# Fitting a helical minibinder to an actinomycete monooxygenase

How does a small protein grip a surface where charged and oily groups lie side by side? That was the problem posed by this site on a monooxygenase from Actinomycetes, where glutamates and arginines sat among leucine, valine and methionine. Covering a nonpolar group usually pays, but taking water from a charge is costly unless a partner replaces it.

The target sequence: MAEPETFRAVLHMEITPGTGQEFEETWRDIARTISEQPANLGQWLLRESGSEGSYYVMTDWADEASFREFELSAPHVENRKRLGRYRRAGSMATMRLIGRAGLEAA

The starting minibinder, 69 residues long: SKKREKLKKELEKLIKDFELFLKQFKDLLKEMKEKGELGKLLENFDFFFYTSIYDYFVKRFSKIFKELN

A model of the two together, with the target as the first chain:
């Protein structure tokens, strides 16, 4: 009945002009490895409408501790470096999913 | 007691993870120093990433020590 609150990390990234396809391919490769983490509940790559170089990278996790342990892992440090090659600017927000309406569970 | 033993194991793991965090942050500072970018630390995306992790550790340590004492 009660749903655990999903922990969500959202990164905004401004990507070097002309490298969008390489960035998207790199994200896809990294997403495969993140999917192997039992605590990962989902991942999304979003391109901002009307802005070819602006992306949002979202990941959902069962809890914050699992996310933080994954963040510090050697494979993910390398993942961040691979994506960071394309990033000219960015920010991150972390949050909890406290409500959902009108959607199928992913 | 089982509760105290569990807390000690949590603390040992948290310390190891904190040491890893410190190494990664030091590596970031070293890289920025080598590039002459240390004066722009507060504008660096990776810095904000690590401050988020730091806040997490502060909360975790505080909880464990409160329960041990």

All structures and binding outcomes here came from computation, and none was measured. At each step, a script made substitutions in the best design so far, the incumbent. Every substitution was in the binder, which met the target with two helices.

## Step 1: D46E/R60A

We began on helix 2 with D46E/R60A, which was expected to hurt binding badly. Binder D46 had formed a salt bridge with target R87, while R60 only grazed target A65. The variant could not be placed reliably, so neither the longer acid nor the missing arginine could be singled out.

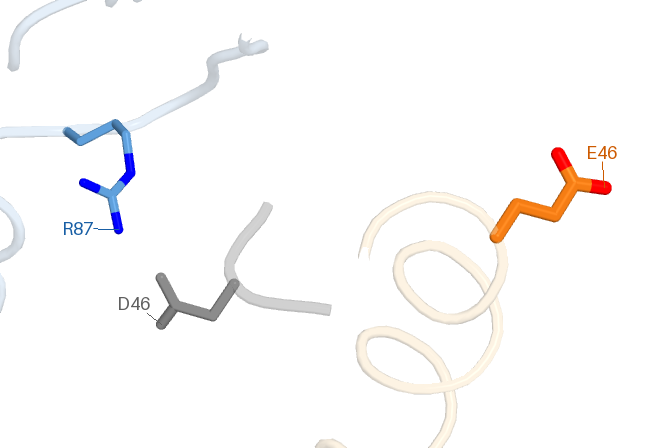
D46E overlaid on the earlier pose near target R87, with the old side chain gray, the new one orange and target residues blue. In every panel, a dashed line is a polar contact in that particular model; the text counts only contacts that most of the models share.

## Step 2: Y56K

Y56K, on helix 2, was also expected to hurt severely. The tyrosine had rested against target E64, A65 and R68, and with lysine no dependable binding mode emerged. A flexible, charged chain was probably a poor replacement for a broad ring.

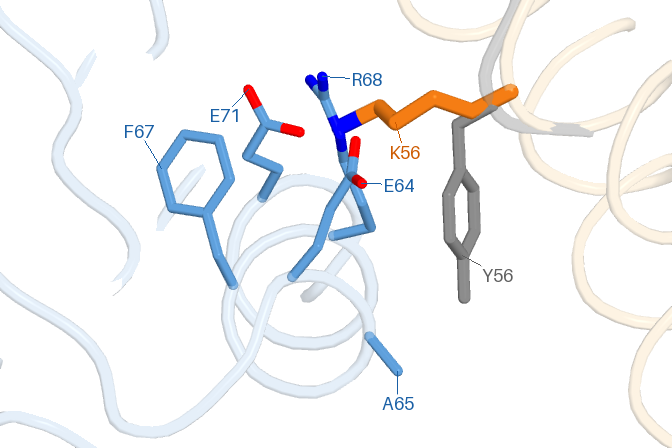
Y56K overlaid on the earlier pose, beside target E64, A65 and R68.

## Step 3: Q24D/F49P

Changing both helices with Q24D/F49P was expected to hurt greatly. Binder Q24 had hydrogen-bonded to the backbone of target L72, and F49 had lain against target E71, R80 and M92. The new complex was too uncertain to read. Proline disrupts helices and aspartate cannot reach as far as glutamine, so either could have been responsible.

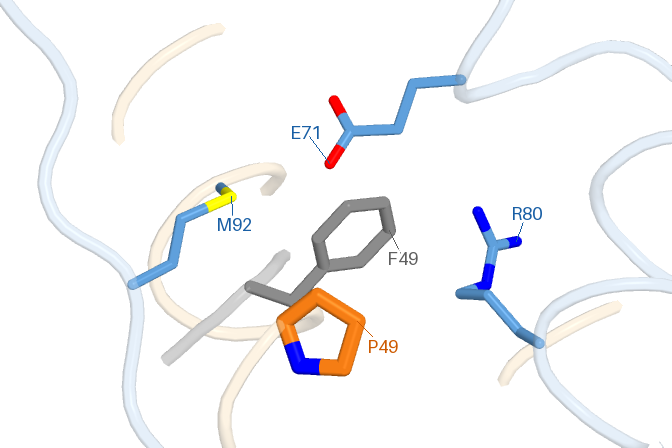
F49P with target E71, R80 and M92.

## Step 4: L20V/F48K

Next came L20V/F48K, which was expected to help and became the incumbent. On helix 1, valine only brushed target L72, where leucine had packed. On helix 2, F48 had lacked a steady partner, and lysine just reached target G90. Binder S52 also lost its hydrogen bond to target R68. These contacts did not explain the gain, and neither substitution was tested alone.

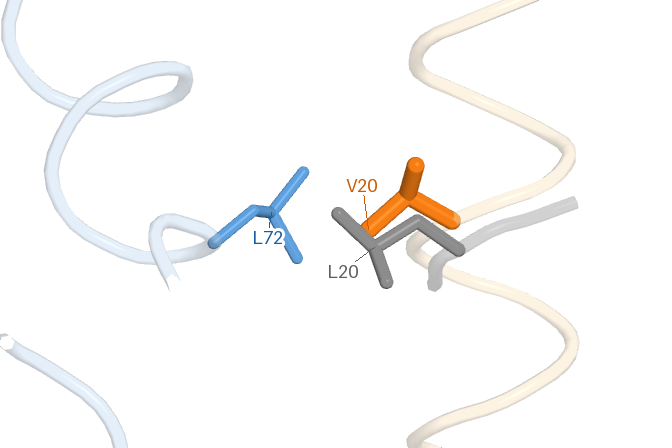
L20V beside target L72.

## Step 5: D17L

On helix 1, D17L was expected to help, and it was carried forward. The aspartate had made only glancing contact with target L72 and, in the starting design, had sat near the like charge of target E69. Leucine settled against both. It plausibly extended the nonpolar cover while removing an acid from an acidic neighborhood.

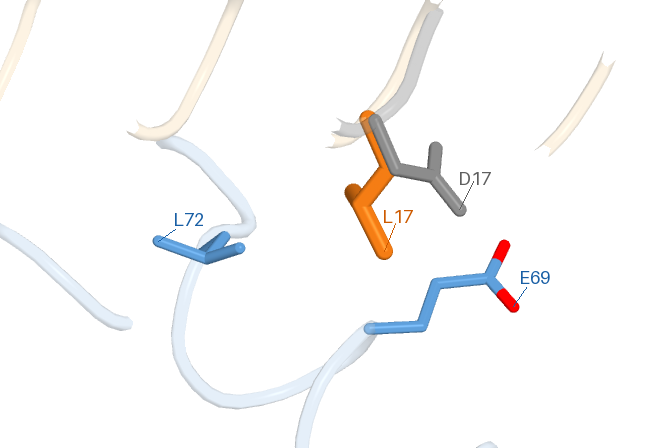
D17L with target E69 and L72.

## Step 6: F57K/R60K

The helix 2 pair F57K/R60K was expected to hurt a great deal. Binder F57 had leaned on target L72, and R60 had skimmed target A65. No trustworthy arrangement was found for the variant. Putting a charge beside leucine looked the likelier cause, although this pair could not establish that.

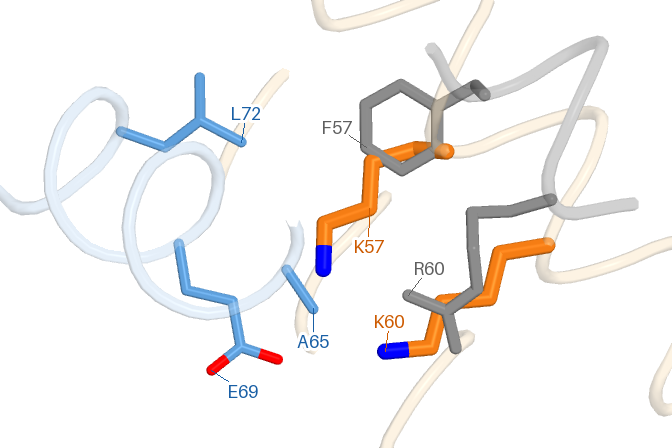
F57K/R60K with target A65, E69 and L72.

## Step 7: F57Q

What about F57Q alone? It too was expected to hurt badly. Glutamine made no lasting contact where the ring had met target L72, and the return of the hydrogen bond from binder S52 to target R68 did not compensate. Losing the nonpolar contact was apparently enough, even without adding a charge.

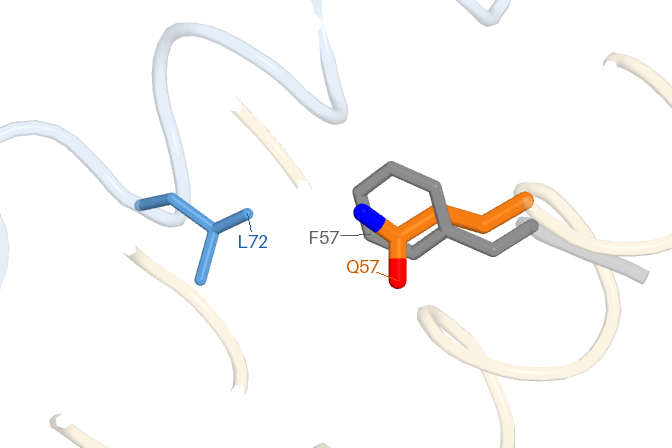
F57Q beside target L72.

## Step 8: F49I/F57N

Together, F49I/F57N were expected to hurt heavily. Isoleucine kept contact with target R80 and M92 but gave up E71, while asparagine lost hold of target L72. The previous step made position 57 the natural suspect, though the isoleucine's own effect remained unknown.

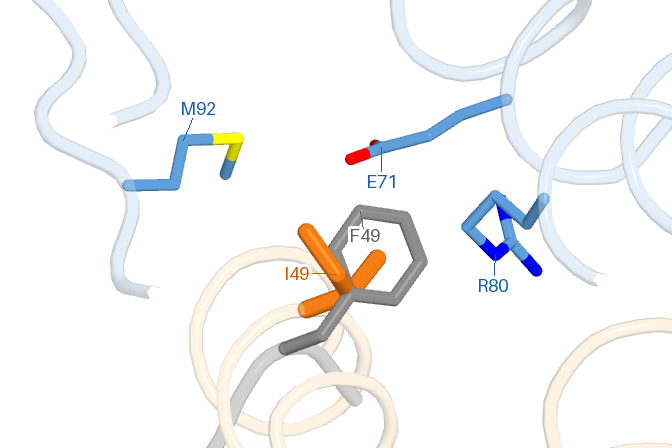
F49I with target E71, R80 and M92.

## Step 9: F45W/F49L

With F45W/F49L on helix 2, binding was expected to stay about the same, so the incumbent remained. Tryptophan covered target L11, R87, G90 and S91, as phenylalanine had, and added M92. Leucine kept target R80 and M92 but lost E71. Elsewhere, binder S52 regained target R68, while binder D46 lost its salt bridge to target R87. Gains and losses may have cancelled.

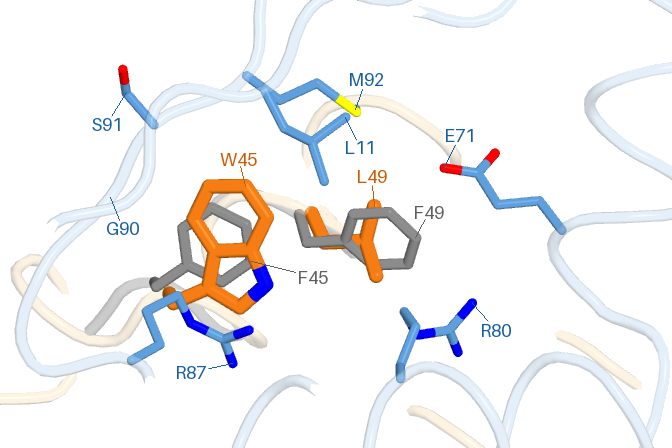
F45W/F49L among target L11, E71, R80, R87, G90, S91 and M92.

## Step 10: F49V

The single substitution F49V was expected to help, giving a new incumbent. Valine touched only target R80, giving up E71 and M92, but look at its neighbors on the binder. D46 gained a salt bridge to target R80, K48 hydrogen-bonded to the backbone of target G90, and S52 recovered target R68. The smaller side chain may have let helix 2 settle where these polar groups could meet.

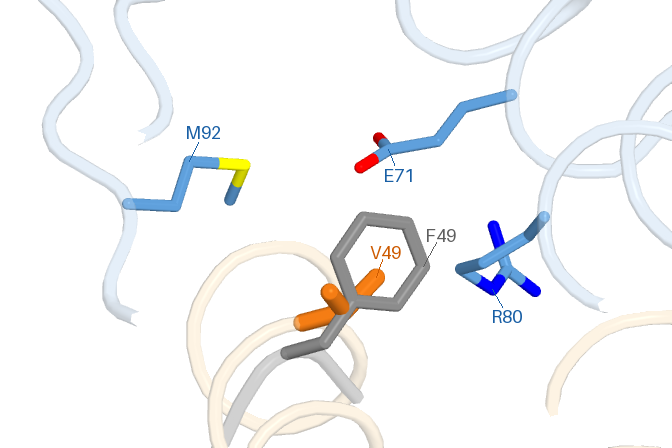
F49V with target E71, R80 and M92.

## Step 11: S52Y

One turn along the helix, S52Y was expected to hurt. Serine's hydrogen bond to target R68 gave way to a tyrosine that lay against target M92 and bonded to its backbone. Those reasonable-looking contacts left the setback unexplained, though the ring's bulk may have been awkward here.

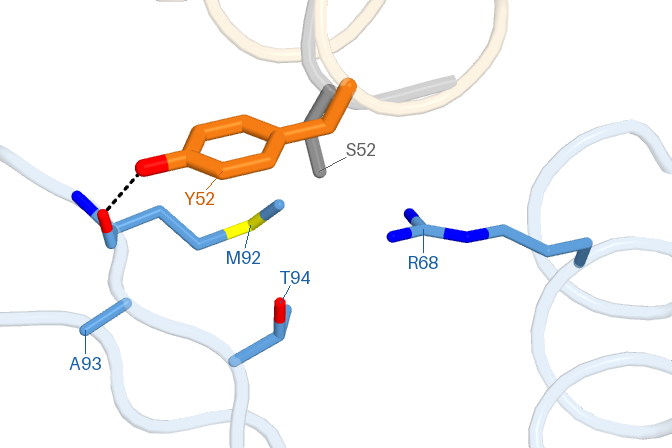
S52Y with target R68, M92, A93 and T94.

## Step 12: F45D

F45D was likewise expected to hurt. The ring had spread across target L11, R87, G90 and S91, whereas aspartate held only R87, with a salt bridge. The links from binder D46 to target R80 and from binder K48 to target G90 also disappeared. A new charge pair seemed a poor trade for broad packing.

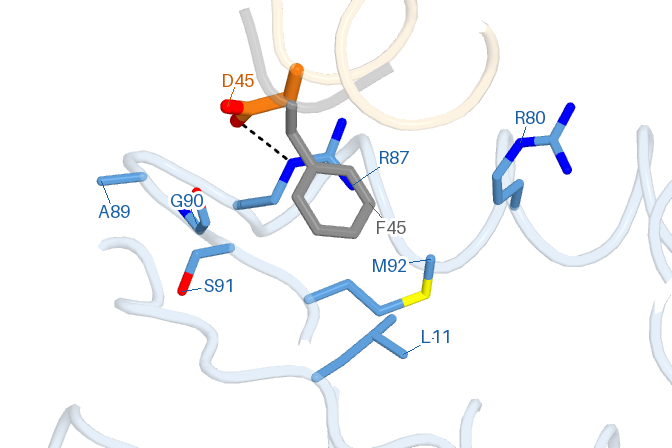
F45D among target L11, R80, R87, G90 and S91.

## Step 13: Y56S

Shrinking a side chain with Y56S was expected to hurt. Serine still met target R68 but no longer reached E64 or A65, although binder R60 now rested on A65. Taken with the earlier lysine, this suggested that the ring's breadth mattered, and that a hydroxyl alone could not stand in for it.

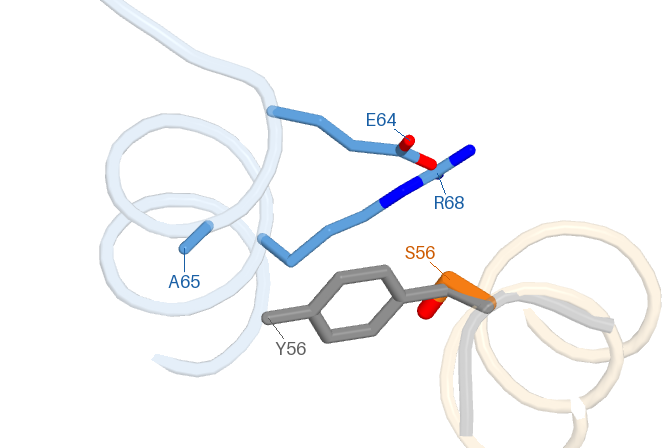
Y56S with target E64, A65 and R68.

## Step 14: Q24L/I53K

The combination Q24L/I53K was expected to hurt severely. Binder Q24 had bonded to the backbone of target L72, while I53, on helix 2, had nestled against target E71 and L72. The variant's position on the target was unresolved, and the damage could not be divided between the substitutions.

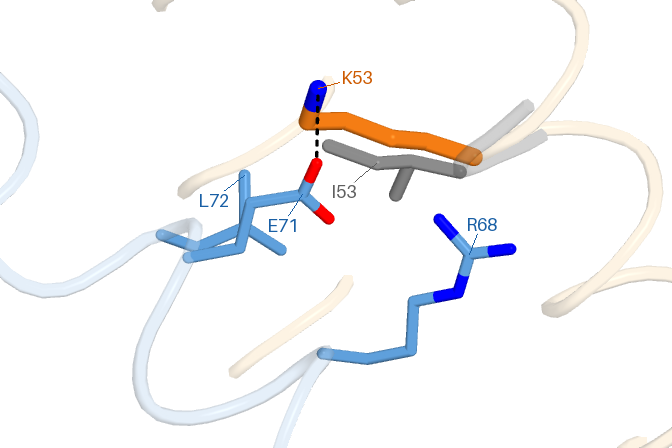
I53K with target R68, E71 and L72.

## Step 15: Q24V

By itself, Q24V was expected to hurt greatly. Valine traded the hydrogen bond to the backbone of target L72 for contact with target V77. Binder E31 gained a salt bridge to target K81, and binder Y50 packed against target R80, yet these did not rescue it. Glutamine's directional bond may have been holding helix 1 in register.

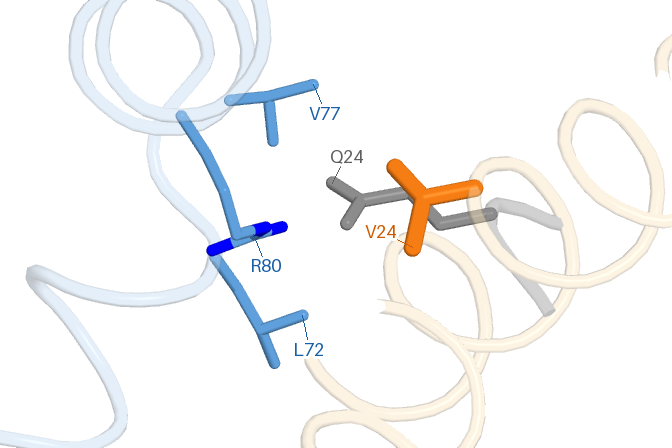
Q24V with target L72, V77 and R80.

## Step 16: V49K/S52D

Introducing opposite charges through V49K/S52D was expected to hurt. Where valine had packed against target R80, lysine brought a like charge close to it, while reaching target M92. Aspartate scarcely met target R68, serine's former partner. Binder D46 also lost target R80, and binder K48 lost target G90. Repulsion was a plausible contributor, but neither substitution was isolated.

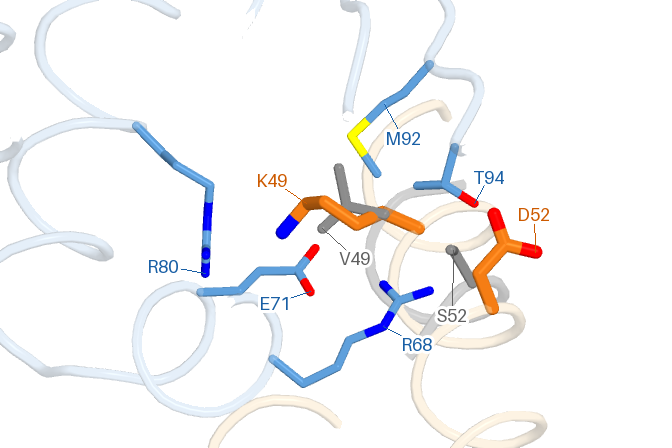
V49K/S52D with target R68, E71, R80 and M92.

## Step 17: I53K

Tried alone, I53K was expected to hurt badly. Lysine lay against target E71 and L72, as isoleucine had, but carried its positive charge near target R80. Binder V49 shifted from R80 to target M92, binder Y50 packed against R80, and binder K48 lost its bond to target G90. The position seemed to need an uncharged, nonpolar side chain despite the nearby glutamate.

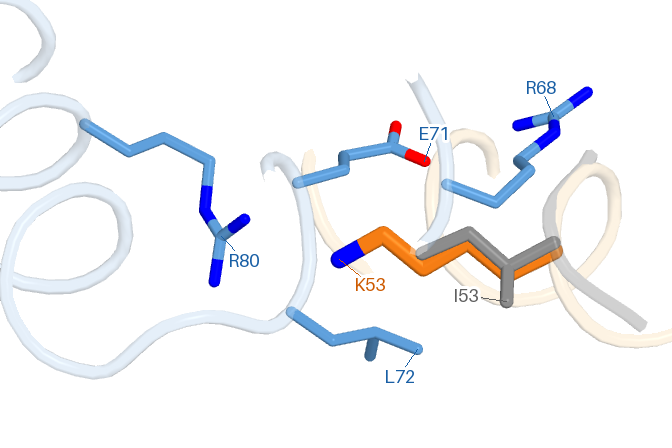
I53K with target R68, E71, L72 and R80.

## Step 18: Y50R

On helix 2, Y50R was expected to hurt a great deal. Tyrosine had hydrogen-bonded to target R80, whereas arginine merely brushed target L72 and V77. Binder D46 and V49 both lost R80, and binder K48 lost target G90. Replacing an arginine's partner with another arginine probably unsettled the whole cluster.

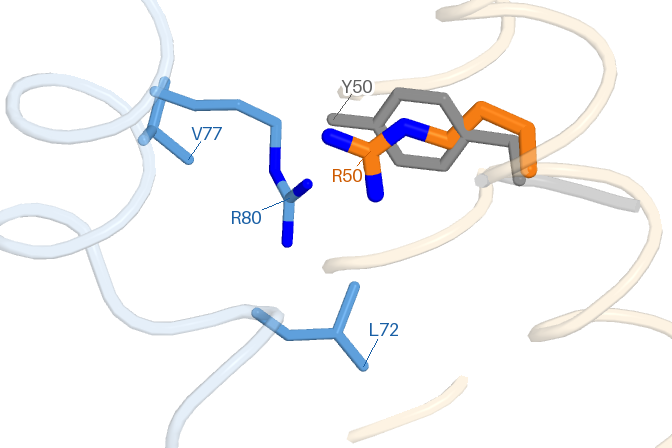
Y50R with target L72, V77 and R80.

## The final incumbent: D17L/L20V/F48K/F49V

The best design came from step 10 and carried D17L/L20V/F48K/F49V. Together these substitutions were expected to help greatly relative to the start, and the interface was predicted with confidence.

Its sequence: SKKREKLKKELEKLIKLFEVFLKQFKDLLKEMKEKGELGKLLENFDFKVYTSIYDYFVKRFSKIFKELN

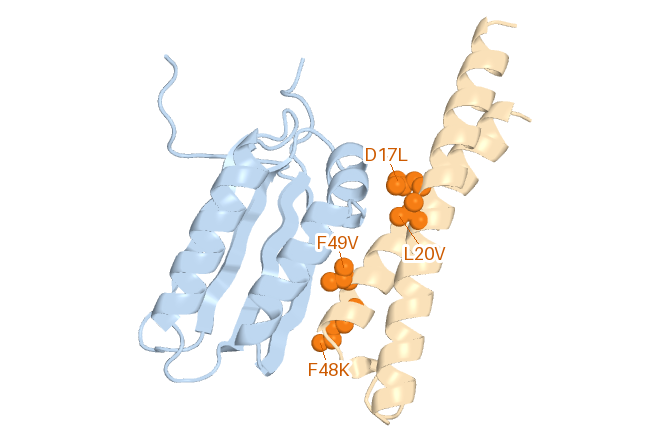
The whole final complex, with the target pale blue, the binder pale orange and the side chains that differ from the start as orange spheres.

So what did this target want from a binder? First, the predictions favored nonpolar cover around target L72, supplied by binder L17, F21, I53 and F57, with binder Q24 hydrogen-bonding to that leucine's backbone. F21 was never varied, so its role rested on the modelled structure alone.

Second, they favored broad aromatic side chains toward either end of the contact on helix 2: binder F45 against target L11, R87, G90 and S91, and binder Y56 against target E64, A65 and R68. Nearby, binder K59, also untested, formed a salt bridge with E64.

Third, they favored suitable partners for the target's arginines. The binder's acidic D46 paired with target R80 and R87, its Y50 hydrogen-bonded to R80, and its small, polar S52 met target R68. At binder position 49, compact valine was preferred to phenylalanine, and with it binder K48 bonded to the backbone of target G90.

The predictions argued against positive charge near target R80, polar replacements for the binder's rings at 45, 56 and 57, a bulky ring at 52, and a nonpolar residue at 24. Overall, they favored keeping nonpolar packing and polar partnerships intact together, since a new contact often failed to repay the one it displaced.